# Shaping a minibinder for a putative ester cyclase

We start with a 67-residue minibinder that lies against a putative ester cyclase from Paraburkholderia, touching it mainly through its third helix.

Target sequence: MTSGTDEVAAREAVEGFYRAFEQKSVELLAKVVTPDWQYIPEPRGATHGPGQMVQVFHDIATALPDMKVEILDLLVHGDRIGVRAEISGTQTGKLLGIDASSKHVKFAIHSFHQMRGNLIEKTWHLEDWLSLFRQLGQLPKMLERP

Starting design: GEKSLFVTDEELKELVELYEESDKSPSEIPENFLKKKGFDENNPFNFYAYKQLIKQIIYIYKFFFRR

The binder's third helix runs from the target's P41–R44 loop across a hydrophobic surface formed by L96, W129, L130 and F133. The binder's opening loop rests beside target G97 and Q138, while its first helix meets target P140–L143.

All structures and binding effects here are computed rather than measured, so however plausible, they remain predictions. Each step mutates the template, meaning the best design so far.

## 1. N43D+F45L+N46K+L53F

What does N43D+F45L+N46K+L53F do, in and just before the third helix? Predicted binding is improved, and this becomes the template.

Binder F53 keeps target L130 and F133, gives up W129 and reaches Q138 and L139, suggesting that the larger ring fills this site better. Binder L45 loses target L96 and W129, K46 still touches target L96, and D43 sits near the like charge of target D59. No single mutation can take the credit.

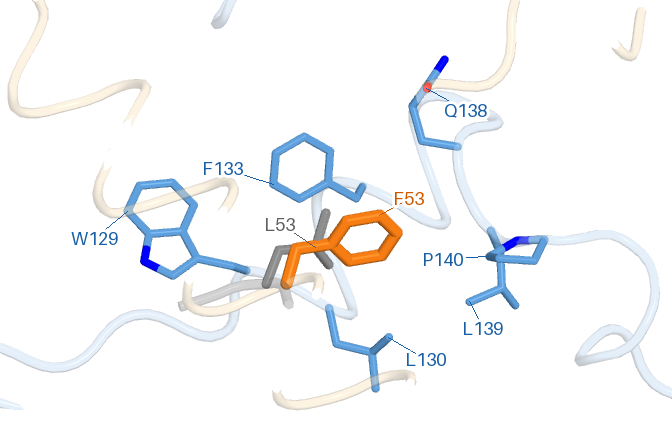
L53F among target L130, F133, Q138 and L139, with the old side chain gray, the new one orange and target residues blue. Dashes in these pictures mark polar contacts in a single prediction; the description keeps to bonds found in a majority of the models.

## 2. L5I+D9L+Y50F+Q56R

How does L5I+D9L+Y50F+Q56R fare? Predicted binding is sharply reduced, so the template stays.

The variant cannot be placed reliably, leaving only the old contacts to reason from. Binder D9 hydrogen-bonds to the target backbone at K141 and M142, Y50 at target L96, and Q56 at target L130. Leucine and phenylalanine side chains cannot make such bonds, which may explain the loss.

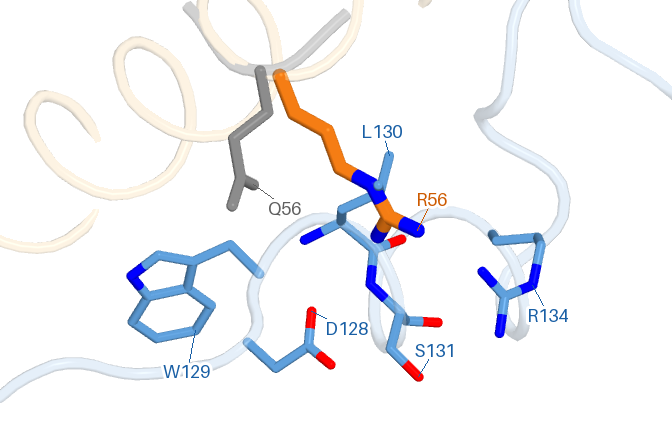
Q56R near target W129, L130 and R134, with the variant laid onto the earlier design's pose.

## 3. L5T+A49M+Q56L+F65V

What would you expect from L5T+A49M+Q56L+F65V? It reduces predicted binding and is set aside.

Binder T5 and M49 keep their predecessors' partners. However, L56 loses the hydrogen bond to target L130, and the small V65 only grazes target L143. These losses along the third helix seem to outweigh new polar contacts with target E42 and R44.

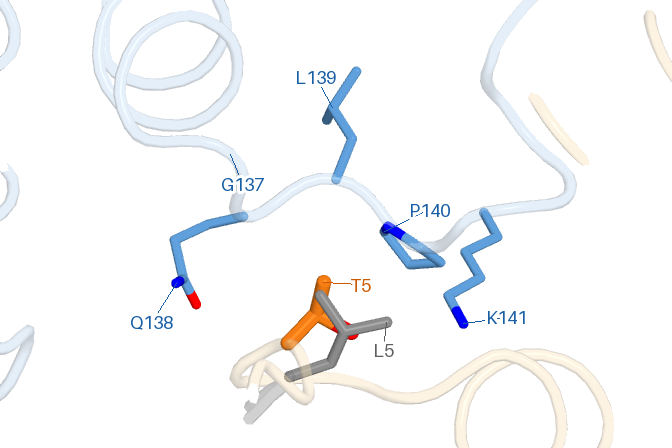
L5T beside target G137, Q138 and L139.

## 4. K24L+F63E+F65Y

Where does K24L+F63E+F65Y take us? Predicted binding is improved, and all three mutations carry forward.

Near the third helix's end, Y65 retains the ring's contact with target L143 and adds a hydrogen bond to target R145. Binder positions 24 and 63 have no lasting target contact before or after. Tyrosine is therefore the likeliest contributor, though it is not tested alone.

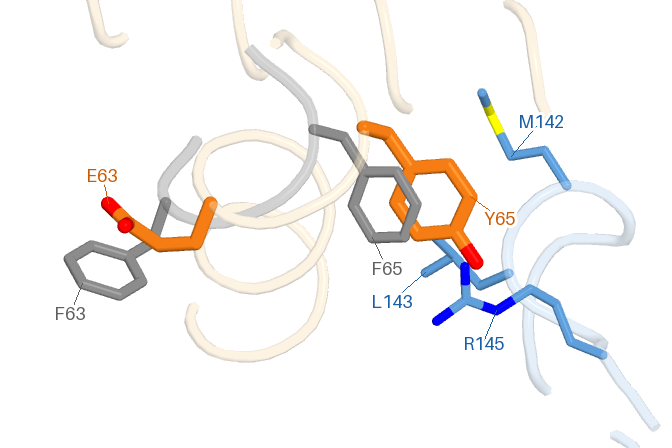
F65Y and F63E with target M142, L143 and R145.

## 5. L45N+K46E

What happens with L45N+K46E, early in the third helix? Predicted binding is greatly reduced, and neither mutation is kept.

In the current template, L45 lies against target P41, E42 and P43, whereas the polar N45 makes only glancing contact. Binder E46 gains a hydrogen bond to the backbone of target G97, but binder S4 loses target G97 and I98. Either disturbance could be responsible.

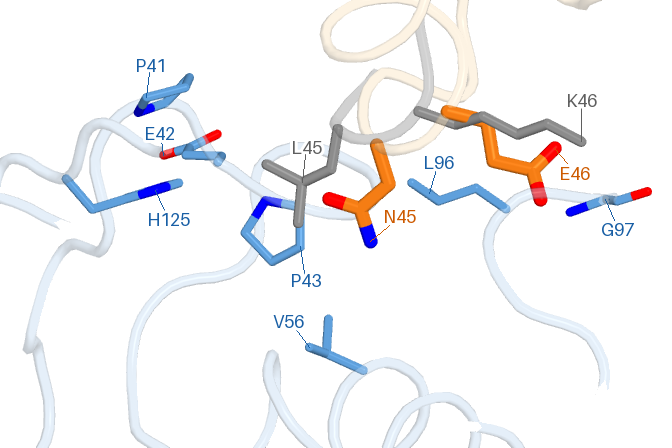
L45N and K46E with target P41, E42, P43, L96 and G97.

## 6. F6A

What follows when F6A shortens a side chain in the opening loop? Predicted binding is reduced, and F6 stays.

The ring only brushes target Q138, and alanine has no stable contact. Farther away, binder D43 loses a salt bridge to target R44. The local contacts explain little, so a wider shift in the pose may be involved.

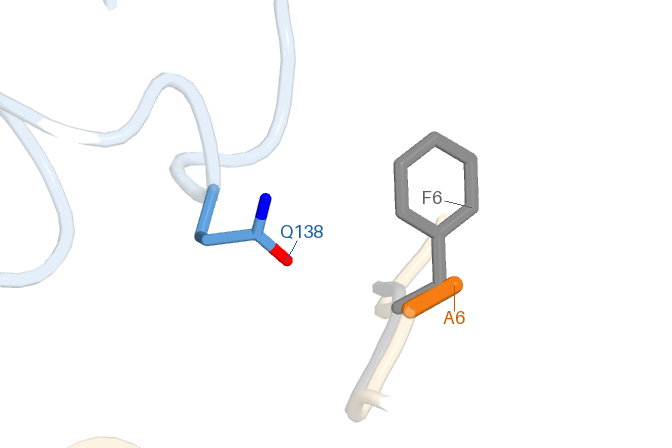
F6A next to target Q138.

## 7. S4I+D9L+F53V

How about S4I+D9L+F53V, which introduces three aliphatic side chains? The result is a large reduction in predicted binding, and the template stands.

No dependable pose emerges. Valine is probably too small to span target L130, F133, Q138 and L139 as binder F53 does. D9L again removes a hydrogen-bonding group, so the effects cannot be separated.

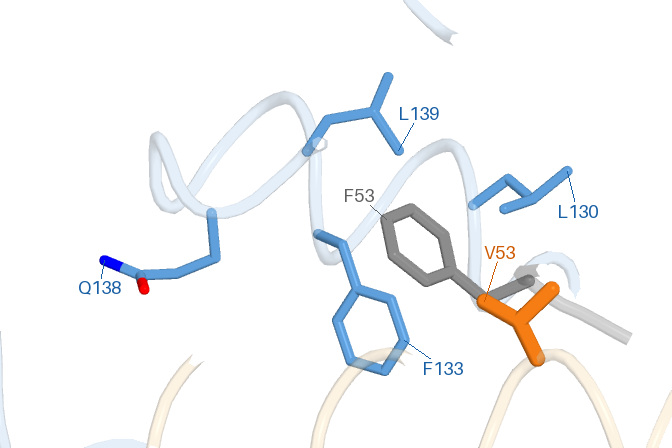
F53V with target L130, F133, Q138 and L139.

## 8. P44K

What does P44K do at the start of the third helix? It improves predicted binding and enters the template.

Proline only skims target E42, P43 and R44. Lysine lies against target E42 and forms a salt bridge with it. This lone mutation earns the credit, most plausibly because a long, positive side chain can reach the target's acid.

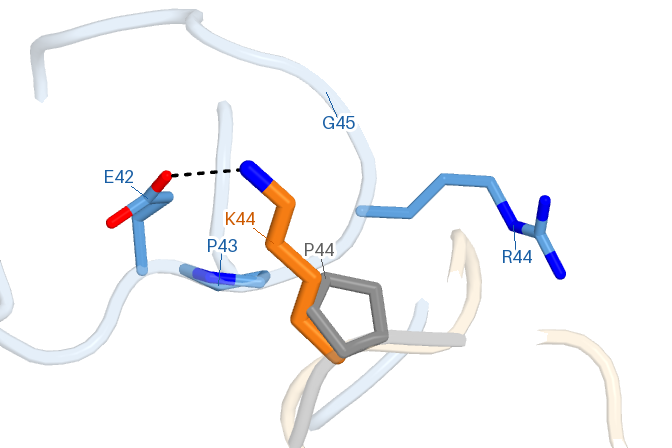
P44K beside target E42, P43 and R44.

## 9. D9G

And D9G, in the first helix? Predicted binding is severely reduced, so D9 remains.

Aspartate touches target M142 and hydrogen-bonds to the backbone of K141 and M142. With glycine, the binder has no trustworthy placement. A carboxylate suits exposed backbone NH groups, so D9 probably acts as an anchor, although glycine may also loosen the binder's helix.

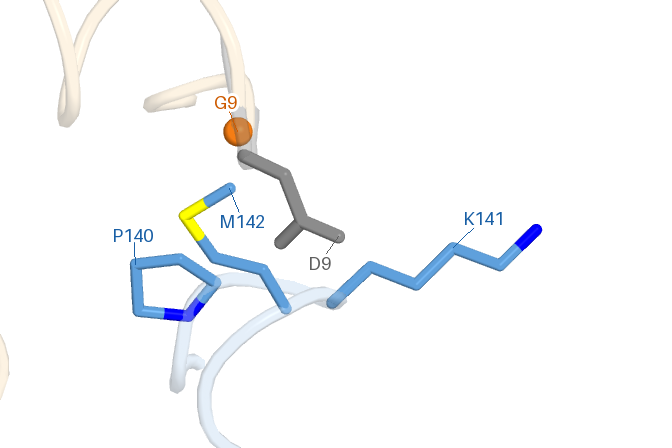
D9G with target P140, K141 and M142.

## 10. G1R+L5M+F6Y

What comes of G1R+L5M+F6Y, all in the opening loop? Predicted binding is essentially unchanged, and we keep the template.

Binder Y6 adds hydrogen bonds to the target backbone at L139 and K141. Binder M5 reaches target G97, while R1 finds no regular partner. Meanwhile, binder S4 loses its hydrogen bond and packing with G97, so gains and losses may cancel.

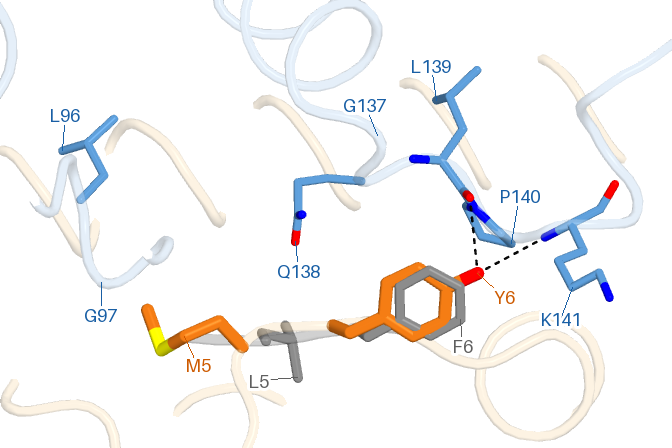
F6Y and L5M with target G97, Q138, L139 and K141.

## 11. V7K+D9R+K44E

How do the charge changes of V7K+D9R+K44E play out? They leave predicted binding strongly reduced, and none is retained.

Binder K7 loses target P140, R9 loses the bonds to target K141 and M142, and E44 cannot form a salt bridge with target E42. Binder S4 also disengages. The losses at positions 9 and 44 fit what the single mutations suggest.

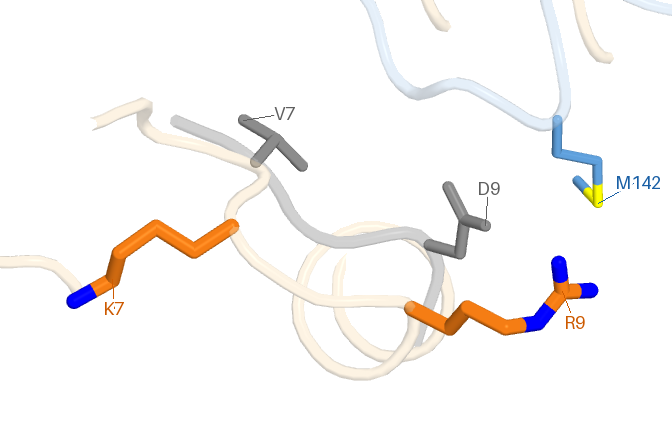
D9R and V7K near target M142, with the old binder laid onto the new pose.

## 12. F6R+K46L+Q56K

Which way does F6R+K46L+Q56K go? Predicted binding is reduced, leaving the template in place.

Binder R6 gains a salt bridge to target E144 and bonds to the backbone of G137 and L139. Binder L46 still touches target L96, but K56 loses the hydrogen bond to target L130, and S4 lets go of target G97 and I98. The new polar contacts apparently do not repay those lost.

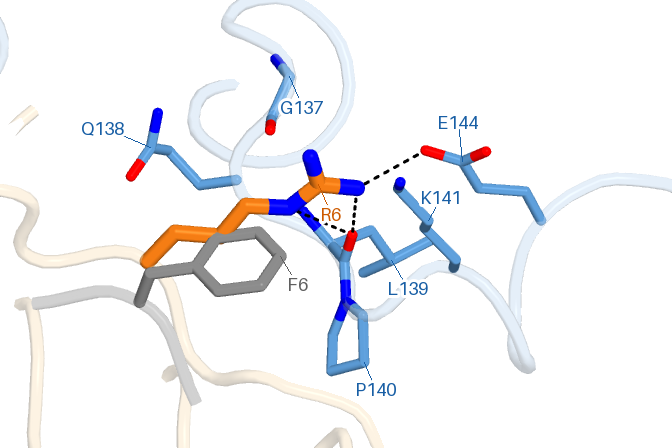
F6R with target G137, Q138, L139 and E144.

## 13. F53Y+K62L

What is the effect of F53Y+K62L, both in the third helix? Predicted binding is improved, and the pair joins the template.

Binder Y53 keeps its ring against target L130, F133 and L139, while its hydroxyl bonds to the backbone of Q138. Binder position 62 stays off the interface. Elsewhere, binder D43 regains its salt bridge to target R44, and F64 replaces Y65 against target L143. The hydroxyl is thus one of several possible contributors.

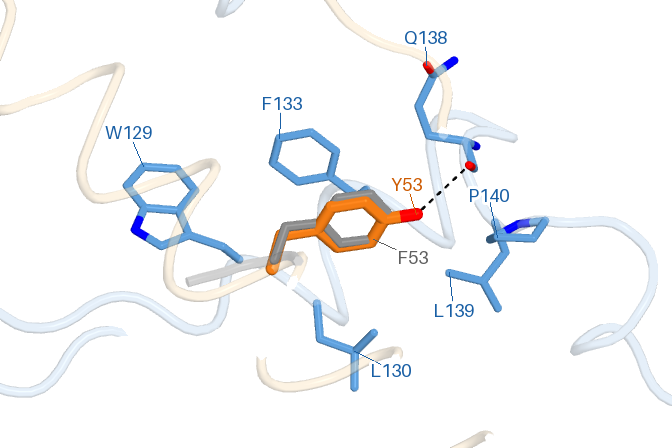
F53Y among target L130, F133, Q138 and L139.

## 14. E2D+S4A+Y53F

What if we now make E2D+S4A+Y53F? Predicted binding is about the same, and the template keeps E2, S4 and Y53.

Binder D2 makes lighter contact with target K94 than E2 does. Binder A4 and F53 lose hydrogen bonds to target G97 and Q138, respectively, yet both preserve their packing. This suggests that fit matters more than the hydroxyls at these two positions.

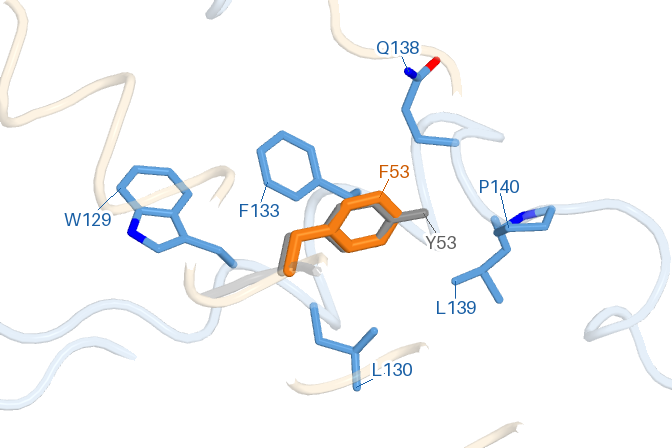
Y53F among target L130, F133, Q138 and L139.

## 15. K46E

What does K46E do alone? Predicted binding is greatly reduced, so lysine stays.

Both side chains touch target L96, but with glutamate, binder S4 loses target G97 and I98. The same happens in step 5, and with L46 in step 12, so lysine may help keep the opening loop seated. Repulsion from nearby target D59 could add to glutamate's penalty, though the contacts do not establish it.

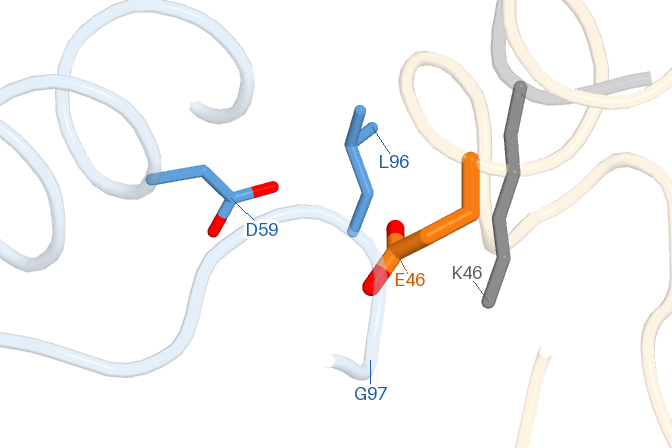
K46E with target D59, L96 and G97.

## 16. N42L

How does N42L behave in the loop before the third helix? It reduces predicted binding and is dropped.

Either side chain makes only marginal contact around target R44. At a distance, binder S4 loses its hydrogen bond to target G97, and F6 loses target L139. The contacts offer no clear cause, though asparagine may suit the loop's shape better.

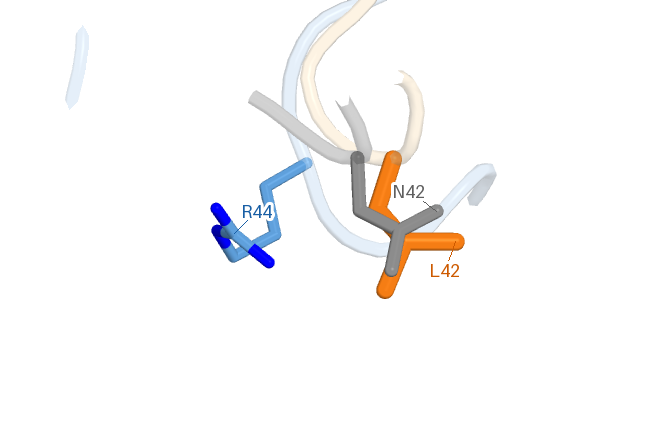
N42L near target R44.

## 17. D9R+K46Q+Y65E

What do you make of D9R+K46Q+Y65E? Predicted binding is steeply reduced, and the template holds.

Binder R9 touches target M142 without aspartate's backbone bonds, while E65 loses tyrosine's hydrogen bond and most of its contact there. Binder Q46 stays against target L96, but S4 again comes away. Several supports seem to weaken together.

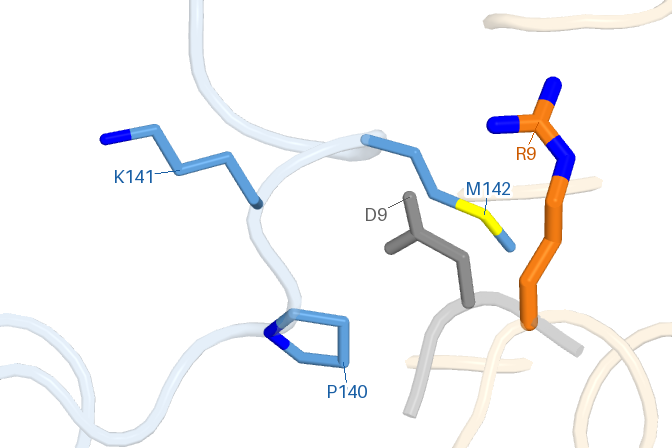
D9R with target P140, K141 and M142.

## What this target wants from a binder

The best design comes from step 13. It carries K24L+N43D+P44K+F45L+N46K+L53Y+K62L+F63E+F65Y, has a confidently modelled interface, and shows greatly improved predicted binding over the start.

Final design: GEKSLFVTDEELKELVELYEESDLSPSEIPENFLKKKGFDENDKLKFYAYKQYIKQIIYIYLEFYRR

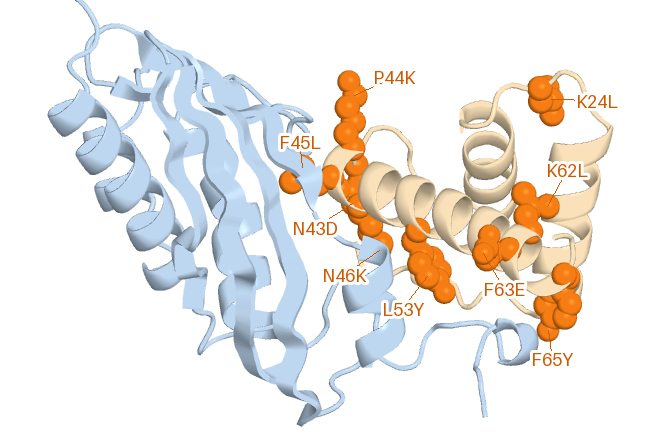
The final complex, with the target pale blue, the binder pale orange and side chains that differ from the start as orange spheres.

The clearest evidence comes from single mutations. In the binder, the predictions favor aspartate at 9 for the backbone of target K141 and M142, lysine at 44 for target E42, and lysine at 46 beside target L96. They also favor an aromatic ring at binder position 6 and asparagine over leucine at 42.

With less certainty, combined mutations point to phenylalanine or tyrosine at binder position 53, against target L130, F133 and L139. They also support leucine at 45 on the target's P41–P43 loop, glutamine at 56 for the backbone of target L130, and tyrosine at 65 near target M142.

The predictions argue against replacing binder D9, placing an acid at 46, shrinking the interface rings, or gaining polar contacts at the cost of the opening loop's seat on target G97 and I98.